Reading an antibody interface on a Nostocales transcriptional regulator

An arginine on one of the target's helices is the most distinctive residue of this site, with a long stem that can be packed against and a charged tip that can donate hydrogen bonds. The target is a transcriptional regulator from Nostocales, possibly just one domain of it, and the binder is an antibody Fv. All structures and binding outcomes here are computed predictions, and none comes from an experiment.

Target sequence: MAQNIGIEPMHPREFKKIHDTPIYLMHRLSGYPQATITHWLADESSTRYRQPKQHVLNHFGAIHRLLSSI

Starting design: VH: QVQLQQSGPELVRPGVSVKISCKGSGHNFTLYWMHWVRQSHVKSLEWIGVIDFFLGSANYNQRFKGKATMTVDKSSSTAYLELARLTSEDSAIYYCSRENLNGFNGLGYWGQGTTLTVSS VL: DIMLTQSPLSLPVSLGDQASISCRSSQGFPEYLDTIYLEWYLQKPGQSPKLLIYKASNRESGVPDRFSGSGSGTDFILKISRVEAEDLGVYYCFQIEFMPLTFGGGTKLEIK

Computed backbone of the complex, before any changes:
Amino acid sequence: MAQNIGIEPMHPREFKKIHDTPIYLMHRLSGYPQATITHWLADESSTRYRQPKQHVLNHFGAIHRLLSSI
Amino acid sequence: QVQLQQSGPELVRPGVSVKISCKGSGHNFTLYWMHWVRQSHVKSLEWIGVIDFFLGSANYNQRFKGKATMTVDKSSSTAYLELARLTSEDSAIYYCSRENLNGFNGLGYWGQGTTLTVSS
Amino acid sequence: DIMLTQSPLSLPVSLGDQASISCRSSQGFPEYLDTIYLEWYLQKPGQSPKLLIYKASNRESGVPDRFSGSGSGTDFILKISRVEAEDLGVYYCFQIEFMPLTFGGGTKLEIK
């Protein structure tokens, strides 16, 4: 685990709920393709679901902290 | 009071380019995204794209890539839409619009529209 | 691209009537999403579009409570409980979930 710099990992689903964002805005904020984001947001029991890797969780956590500090 | 003031109507010949402006006032525009939308008799409302004032980063509707170029000038809170190689199919009213804040609650602010007429 | 198909294209009414306007999307919004980013706009003659409803059912500030939005999946409805003269014009639905953002073709609300 990287040193604790006050950034908590965040799943894209939690990010979308907290920030109340459509998928196109998640794409603009993160740079990830809309299709990729959609796979992360699918129901975990769905064959369409893909679990985000750790760096994705860290990335959304960092974006969340940036938006919360404004 | 947020206001979006667009440049005046344009009457032009086919083949030229035009640049439409949209000046924001009444709030700090560097934290917002500006949308461009056109309205024609044939296709009604079409979303052209969105650009932010912060980085000048734009996303275009694929149908307008090569036709439209969006830019911003932070210092004057002005967004620009440039349309290239105009044809009669580009005759429309062009709107700038800004989304509401606090939960992303739709396009609450609209310019008055800029009428573009392309005639031979 | 998500196509939004509105019906009817024209809706003649008498003042005081109830009106219903339909918007159908070519693709369902994903079922696991808690929020549906579908909006309704009214464009009165000679004016810019004006936001009425956001997130399928929330009224924008200043919009009368005779306007209500509902729907899920692919089917969305805007209802006007008692049409007034100021409600006349063209209504558009608009989706902002996926790029490119797309409008419906419009529904003209007009007097019989």

Numbering runs sequentially along each chain and follows no antibody scheme. Binder residues carry the label VH or VL, and unlabelled residues belong to the target.

The arginine is R28. At the start it forms a salt bridge with VH D52, hydrogen bonds with VH N59 and the backbone of VH S57, and rests against VH V50. The target's D20–P22 loop meets VL Y37, with VL K55 pairing with D20. In CDR-L3, VL E97 pairs with K16 and makes backbone hydrogen bonds to I23 and Y24. Each mutant is built on the best design so far and compared with it.

VL Y32S leaves computed binding about the same. The CDR-L1 tyrosine lies against L41 and A42, whereas serine only grazes L41. That packing seems to contribute little, and the starting design stays.

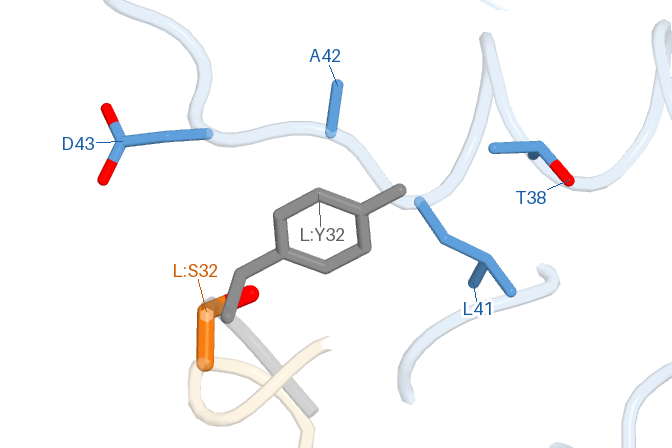
VL Y32S near target T38, L41, A42 and D43, with the old side chain gray, the new one orange and target residues blue. Only one of the repeated predictions is pictured each time, with dashes for its possible hydrogen bonds; the description keeps to bonds found in a majority of the models.

With VH I51Y, the modelled interface deteriorates. This CDR-H2 isoleucine only brushes R28, and tyrosine makes no lasting target contact. Next door, VH V50 loses its packing on R28, so the bulky ring may disturb the loop around the arginine.

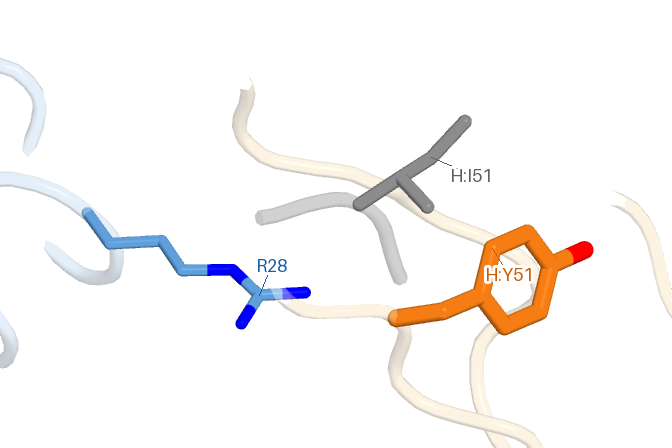
VH I51Y and target R28.

Combining VH D52L, VH G103Y, VL L33P and VL L101I sends computed binding sharply down. Beforehand, VH D52 pairs with R28, VL L33 packs against K16, VL L101 packs against Y24, and VH G103 has no stable contact. Afterwards the antibody cannot be placed reliably on the target. Losing the salt bridge is a plausible cause, but the edits cannot be separated here.

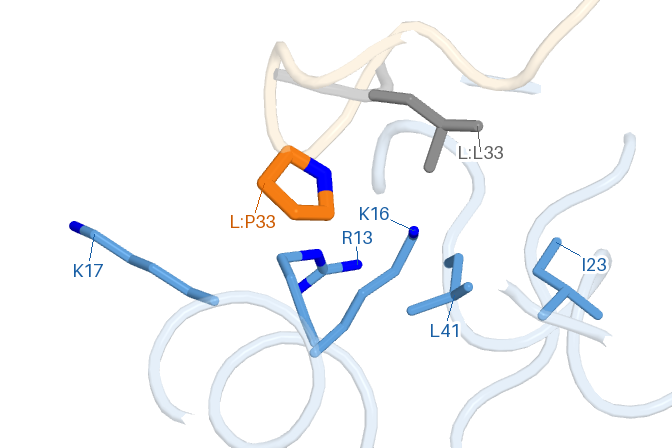
VL L33P with target R13, K16, K17, I23 and L41.

VH I51E makes no appreciable difference to computed binding and is not kept. Like isoleucine, glutamate scarcely reaches R28, and no salt bridge forms. An acid needs the right geometry to benefit from a nearby arginine, although this position appears to accommodate a flexible chain more easily than a ring.

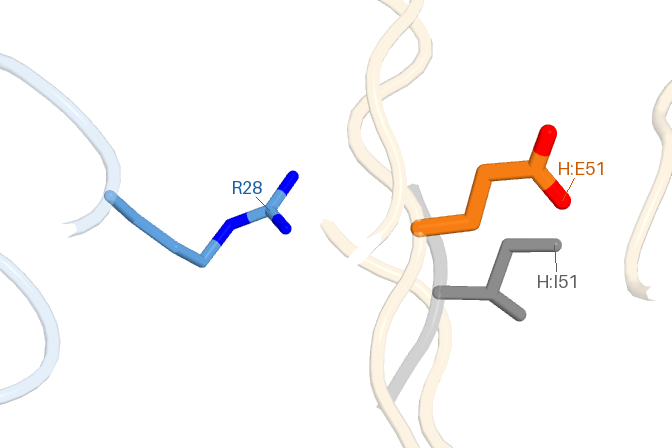
VH I51E beside target R28.

The modelled interface improves with VL Y37H. In CDR-L1, tyrosine hydrogen bonds to the D20 side chain and the backbone of D20 and T21, and packs against T21 and P22. Histidine retains the packing and the bond to the D20 backbone. Meanwhile VL T35 gains a hydrogen bond to D20, and VH W33 gains packing on R28 and L29. The smaller ring may let both chains settle more snugly, despite making fewer bonds itself. This becomes the best design so far.

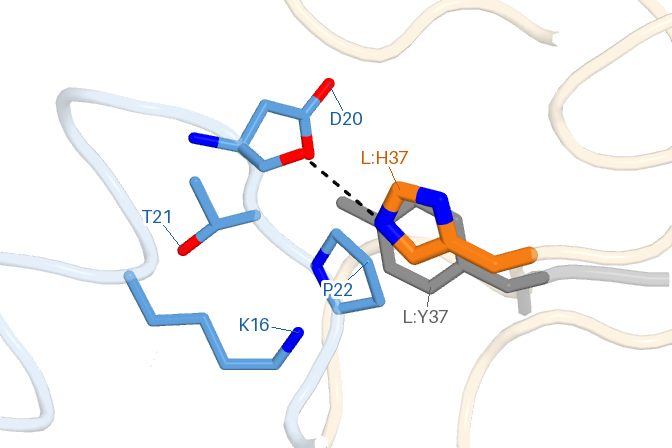
VL Y37H with target K16, D20, T21 and P22.

For VL Y32K, computed binding goes down steeply. The ring's packing on L41 and A42 gives way to a lysine that touches D43 and forms a salt bridge with it. Since serine is tolerated here, losing the ring is unlikely to be the whole reason. The positive charge may be unwelcome near a target face that also carries basic residues, but the contacts do not settle this.

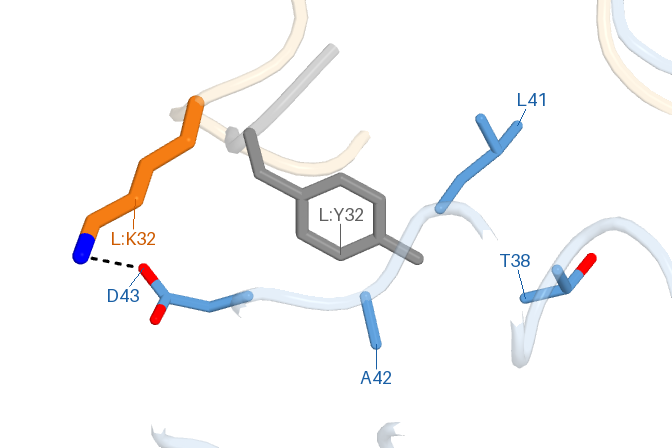
VL Y32K near target T38, L41, A42 and D43.

VL T35S leaves the modelled interface essentially level, and threonine stays. Both CDR-L1 side chains hydrogen bond to D20, but serine gives up the packing against it. The extra methyl group appears dispensable.

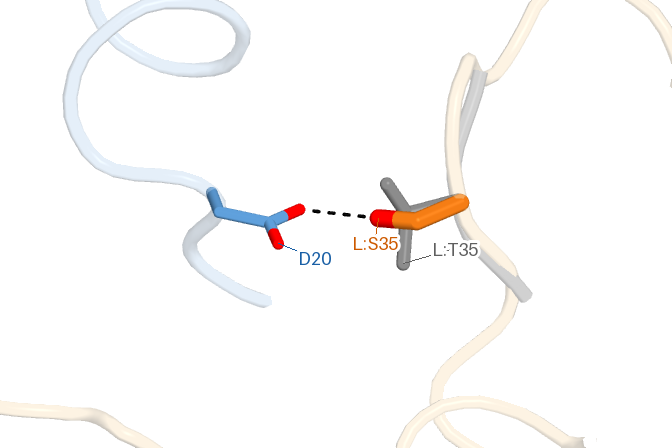
VL T35S and target D20.

A mutant carrying VH F104E, VL K55Y, VL F98Y and VL M99H shows a large drop in computed binding. In the parent, VH F104 packs on T21 and L25, VL K55 pairs with D20, and VL F98 rests on I23. VL M99 contacts Y24, H27 and Q34, bonding to the last through its backbone. The mutant has no trustworthy binding pose. Removing a positive partner of D20 while adding an acid nearby could be costly, though no single edit can be blamed.

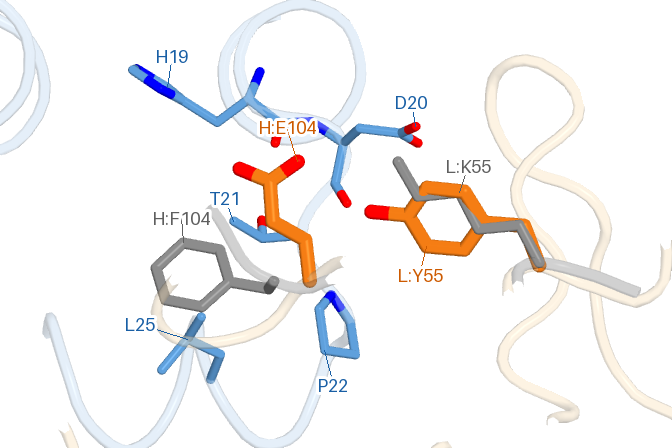
VH F104E and VL K55Y, laid onto the earlier design's pose, with target H19, D20, T21, P22 and L25.

VH D52N makes the modelled interface deteriorate severely. Aspartate forms the salt bridge to R28, and with asparagine no dependable pose is found. The two side chains are nearly the same size and shape, so the likely requirement is the negative charge. This also fits the collapse of the earlier mutant containing VH D52L.

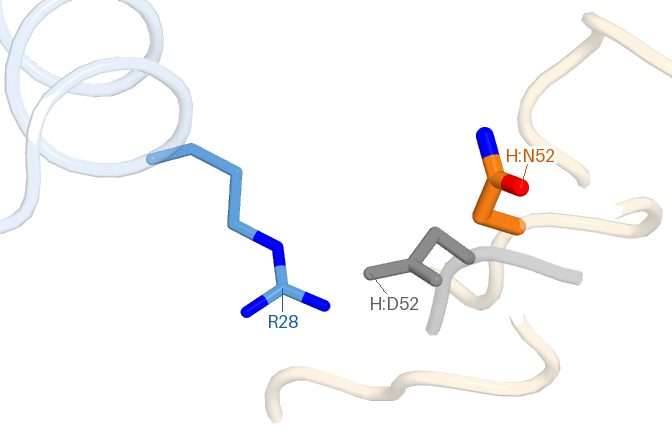
VH D52N with target R28.

Computed binding goes down with VH A58W. Alanine and tryptophan both make only glancing contact with R28, so the contacts do not explain the loss. One possibility is that the large ring unsettles CDR-H2 between VH S57 and VH N59, both of which bond to the arginine.

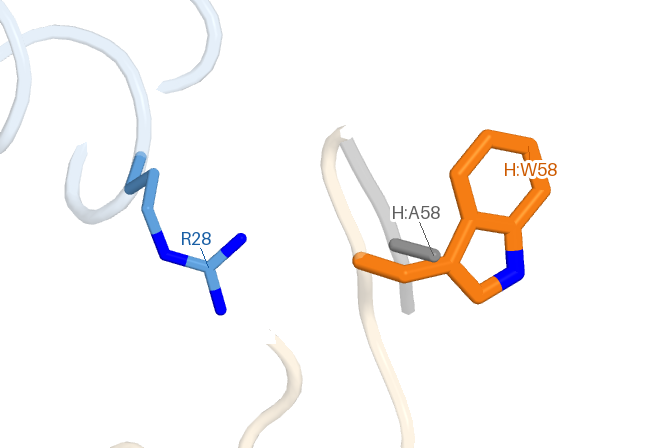
VH A58W near target R28.

With VL I96L, computed binding goes up. In CDR-L3, isoleucine packs against P22, whereas leucine packs against Y24, and VH H35 also comes into contact with Y24. Leucine branches one carbon further from the backbone, a shape that may suit the space around the target's aromatic ring. The edit joins VL Y37H in the best design so far.

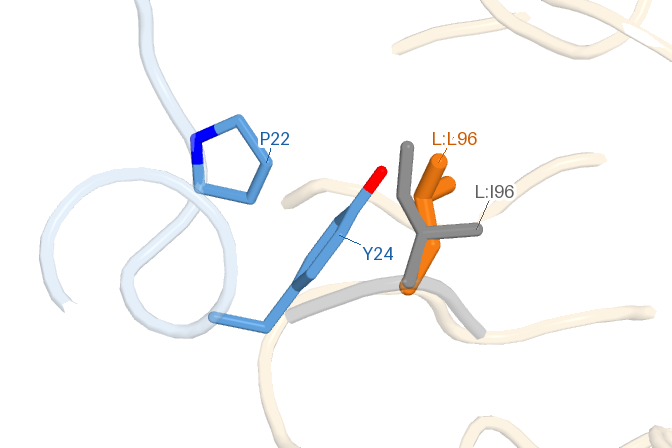
VL I96L with target P22 and Y24.

VH L101Y causes the modelled interface to deteriorate. Neither leucine nor tyrosine at this CDR-H3 position holds a steady contact with the target. VL E97 gains packing on I23, which does not account for the decline, and the cause remains unclear.

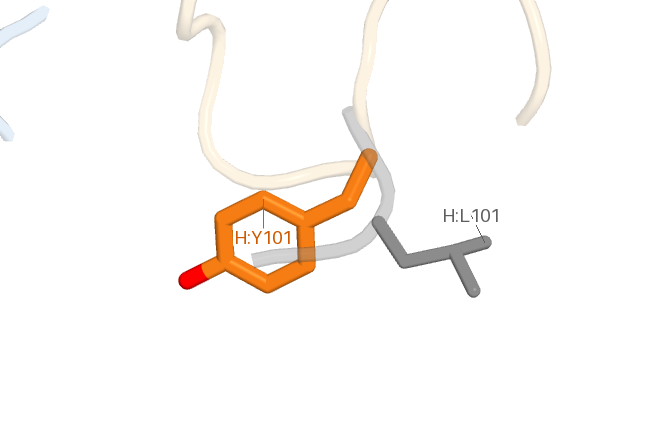
VH L101Y, with no target residue close enough to be drawn.

When VH L101Y comes together with VH F104K, VL D34S and VL M99L, the modelled interface improves. VH Y101 now reaches L67. At VH 104, packing on T21 and L25 is exchanged for packing and a salt bridge with D20. VL S34 gives up the aspartate's salt bridge to K17 and hardly touches that residue. VL L99 keeps the contacts with Y24 and Q34, including the backbone hydrogen bond, but drops H27. VH H35 also loses its packing on Y24.

The new lysine is an attractive explanation because it complements the acidic D20, but no mutant isolates it. The tyrosine is unfavorable alone, so its effect either depends on the other edits or is outweighed by them. All four edits are carried forward.

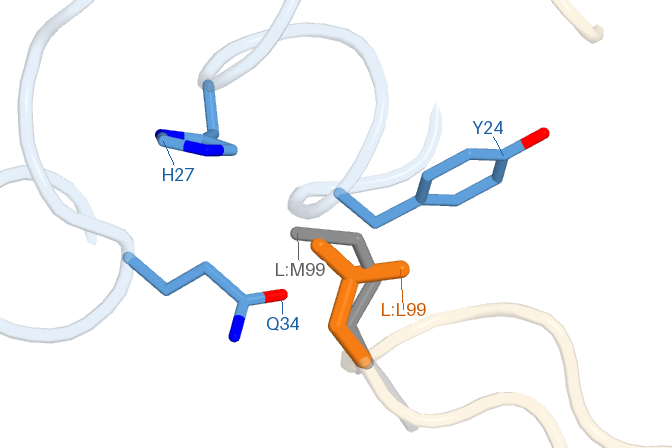
VL M99L with target Y24, H27 and Q34.

VH V50P brings computed binding far down. Proline packs against R28 just as valine does, so the contacts offer no clear reason. Proline lacks a backbone NH and restricts the chain's angles, which could strain the strand leading into CDR-H2.

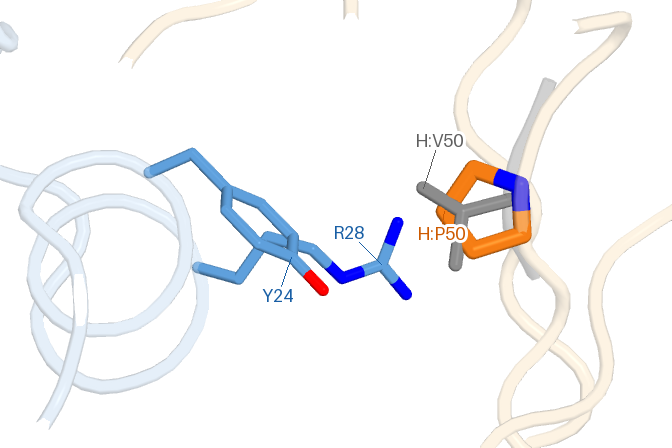
VH V50P with target Y24 and R28.

Under VH W33Y, VL Y32R, VL T35E and VL E97V together, the modelled interface deteriorates greatly. The pose shifts, and VH Y33 keeps the tryptophan's contact with L25 but loses R28 and L29. VL R32 no longer holds L41 and A42, and VL E35 loses the threonine's faint contacts with K16 and D20. VL V97 retains packing on I23 and a backbone bond to Y24, but loses the K16 salt bridge, the P22 packing and the bonds to I23. VL L33 also leaves K16. The damage is spread over both chains and cannot be assigned to one edit.

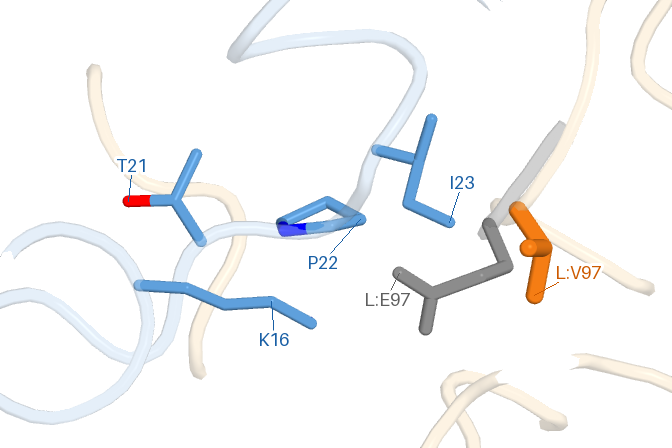
VL E97V with target K16, T21, P22 and I23.

Computed binding goes down for the combination of VH L31K, VH V50H, VH Y101R and VL Y32R. VH K31 loses a marginal contact with I70, VH R101 loses L67, and VH H50 packs on Y24 in place of R28. VL R32 trades L41 and A42 for a salt bridge with D43, while pressing against the like-charged R13.

Elsewhere, VH N59 loses its bond to R28, VH S57 bonds to R28 through its side chain instead of its backbone, and VH W33 leaves L29. New contacts from VH K104 to the H19 backbone and from VL P30 to L41 do not compensate. A looser hold on R28 and repulsion from R13 are both plausible causes, and the latter would fit the result for VL Y32K.

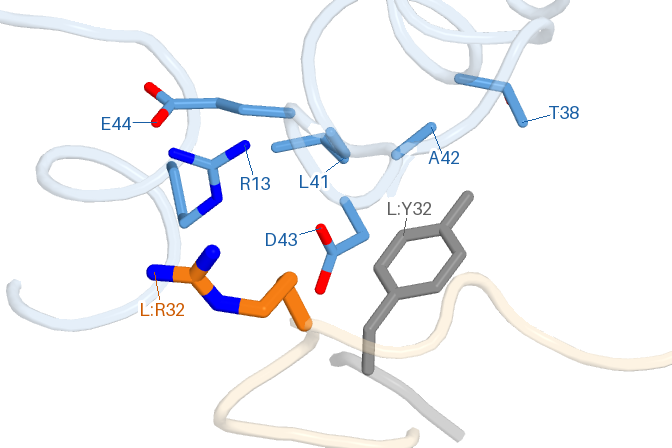
VL Y32R among target R13, T38, L41, A42, D43 and E44.

With VH W33L, VH N102G, VL S34G and VL T35N, computed binding holds roughly steady. VH L33 packs on Y24, replacing the tryptophan's contacts with L25, R28 and L29. VH G102 loses a backbone bond to T21 and only skims L25, VL G34 loses a faint contact with K17, and VH Y101 leaves L67. In return, VL N35 packs against D20 and hydrogen bonds to it, and the backbone of VL L33 bonds to K16. Gains and losses may cancel, and these edits are not kept.

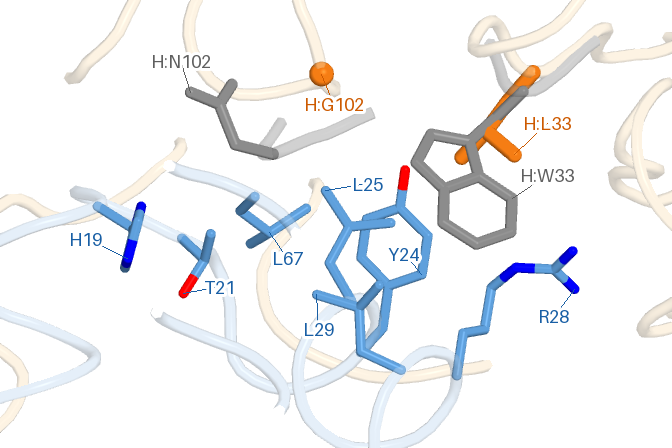
VH W33L and VH N102G with target H19, T21, Y24, L25, R28, L29 and L67.

The best design overall carries VH L101Y and F104K with VL D34S, Y37H, I96L and M99L. Its predicted binding is far better than that of the start, and its interface is modelled with confidence.

Final design: VH: QVQLQQSGPELVRPGVSVKISCKGSGHNFTLYWMHWVRQSHVKSLEWIGVIDFFLGSANYNQRFKGKATMTVDKSSSTAYLELARLTSEDSAIYYCSRENYNGKNGLGYWGQGTTLTVSS VL: DIMLTQSPLSLPVSLGDQASISCRSSQGFPEYLSTIHLEWYLQKPGQSPKLLIYKASNRESGVPDRFSGSGSGTDFILKISRVEAEDLGVYYCFQLEFLPLTFGGGTKLEIK

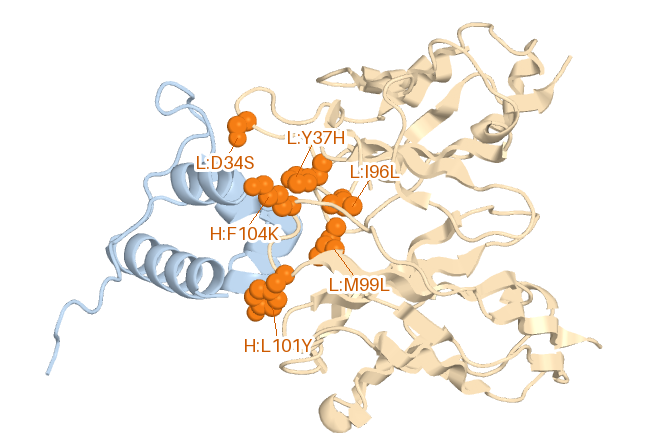
The whole final complex, with the target pale blue, the binder pale orange and side chains that differ from the start as orange spheres.

The predictions favor a binder that meets R28 with a negative charge at VH 52, supported by valine at VH 50 and hydrogen bonds from VH S57 and VH N59. At the D20–P22 loop they favor histidine over tyrosine at VL 37. The final design also offers D20 lysines at VL 55 and VH 104, although neither is tested alone. Around Y24 the preference is for well-fitted nonpolar side chains, most clearly leucine at VL 96, alongside leucines at VL 99 and VL 101 and hydrogen bonds from VH H35 and VH E99. VL E97 seems worth keeping for its pairing with K16 and its hold on the backbone of I23 and Y24, though it is only changed in combination.

The predictions disfavor neutralizing VH D52, placing proline at VH 50, adding large rings at VH 51 or VH 58, and putting a positive charge at VL 32, even when that charge finds a salt bridge. They leave more freedom for serine at VL 32 or VL 35, and for replacing VH W33 when other edits accompany the change.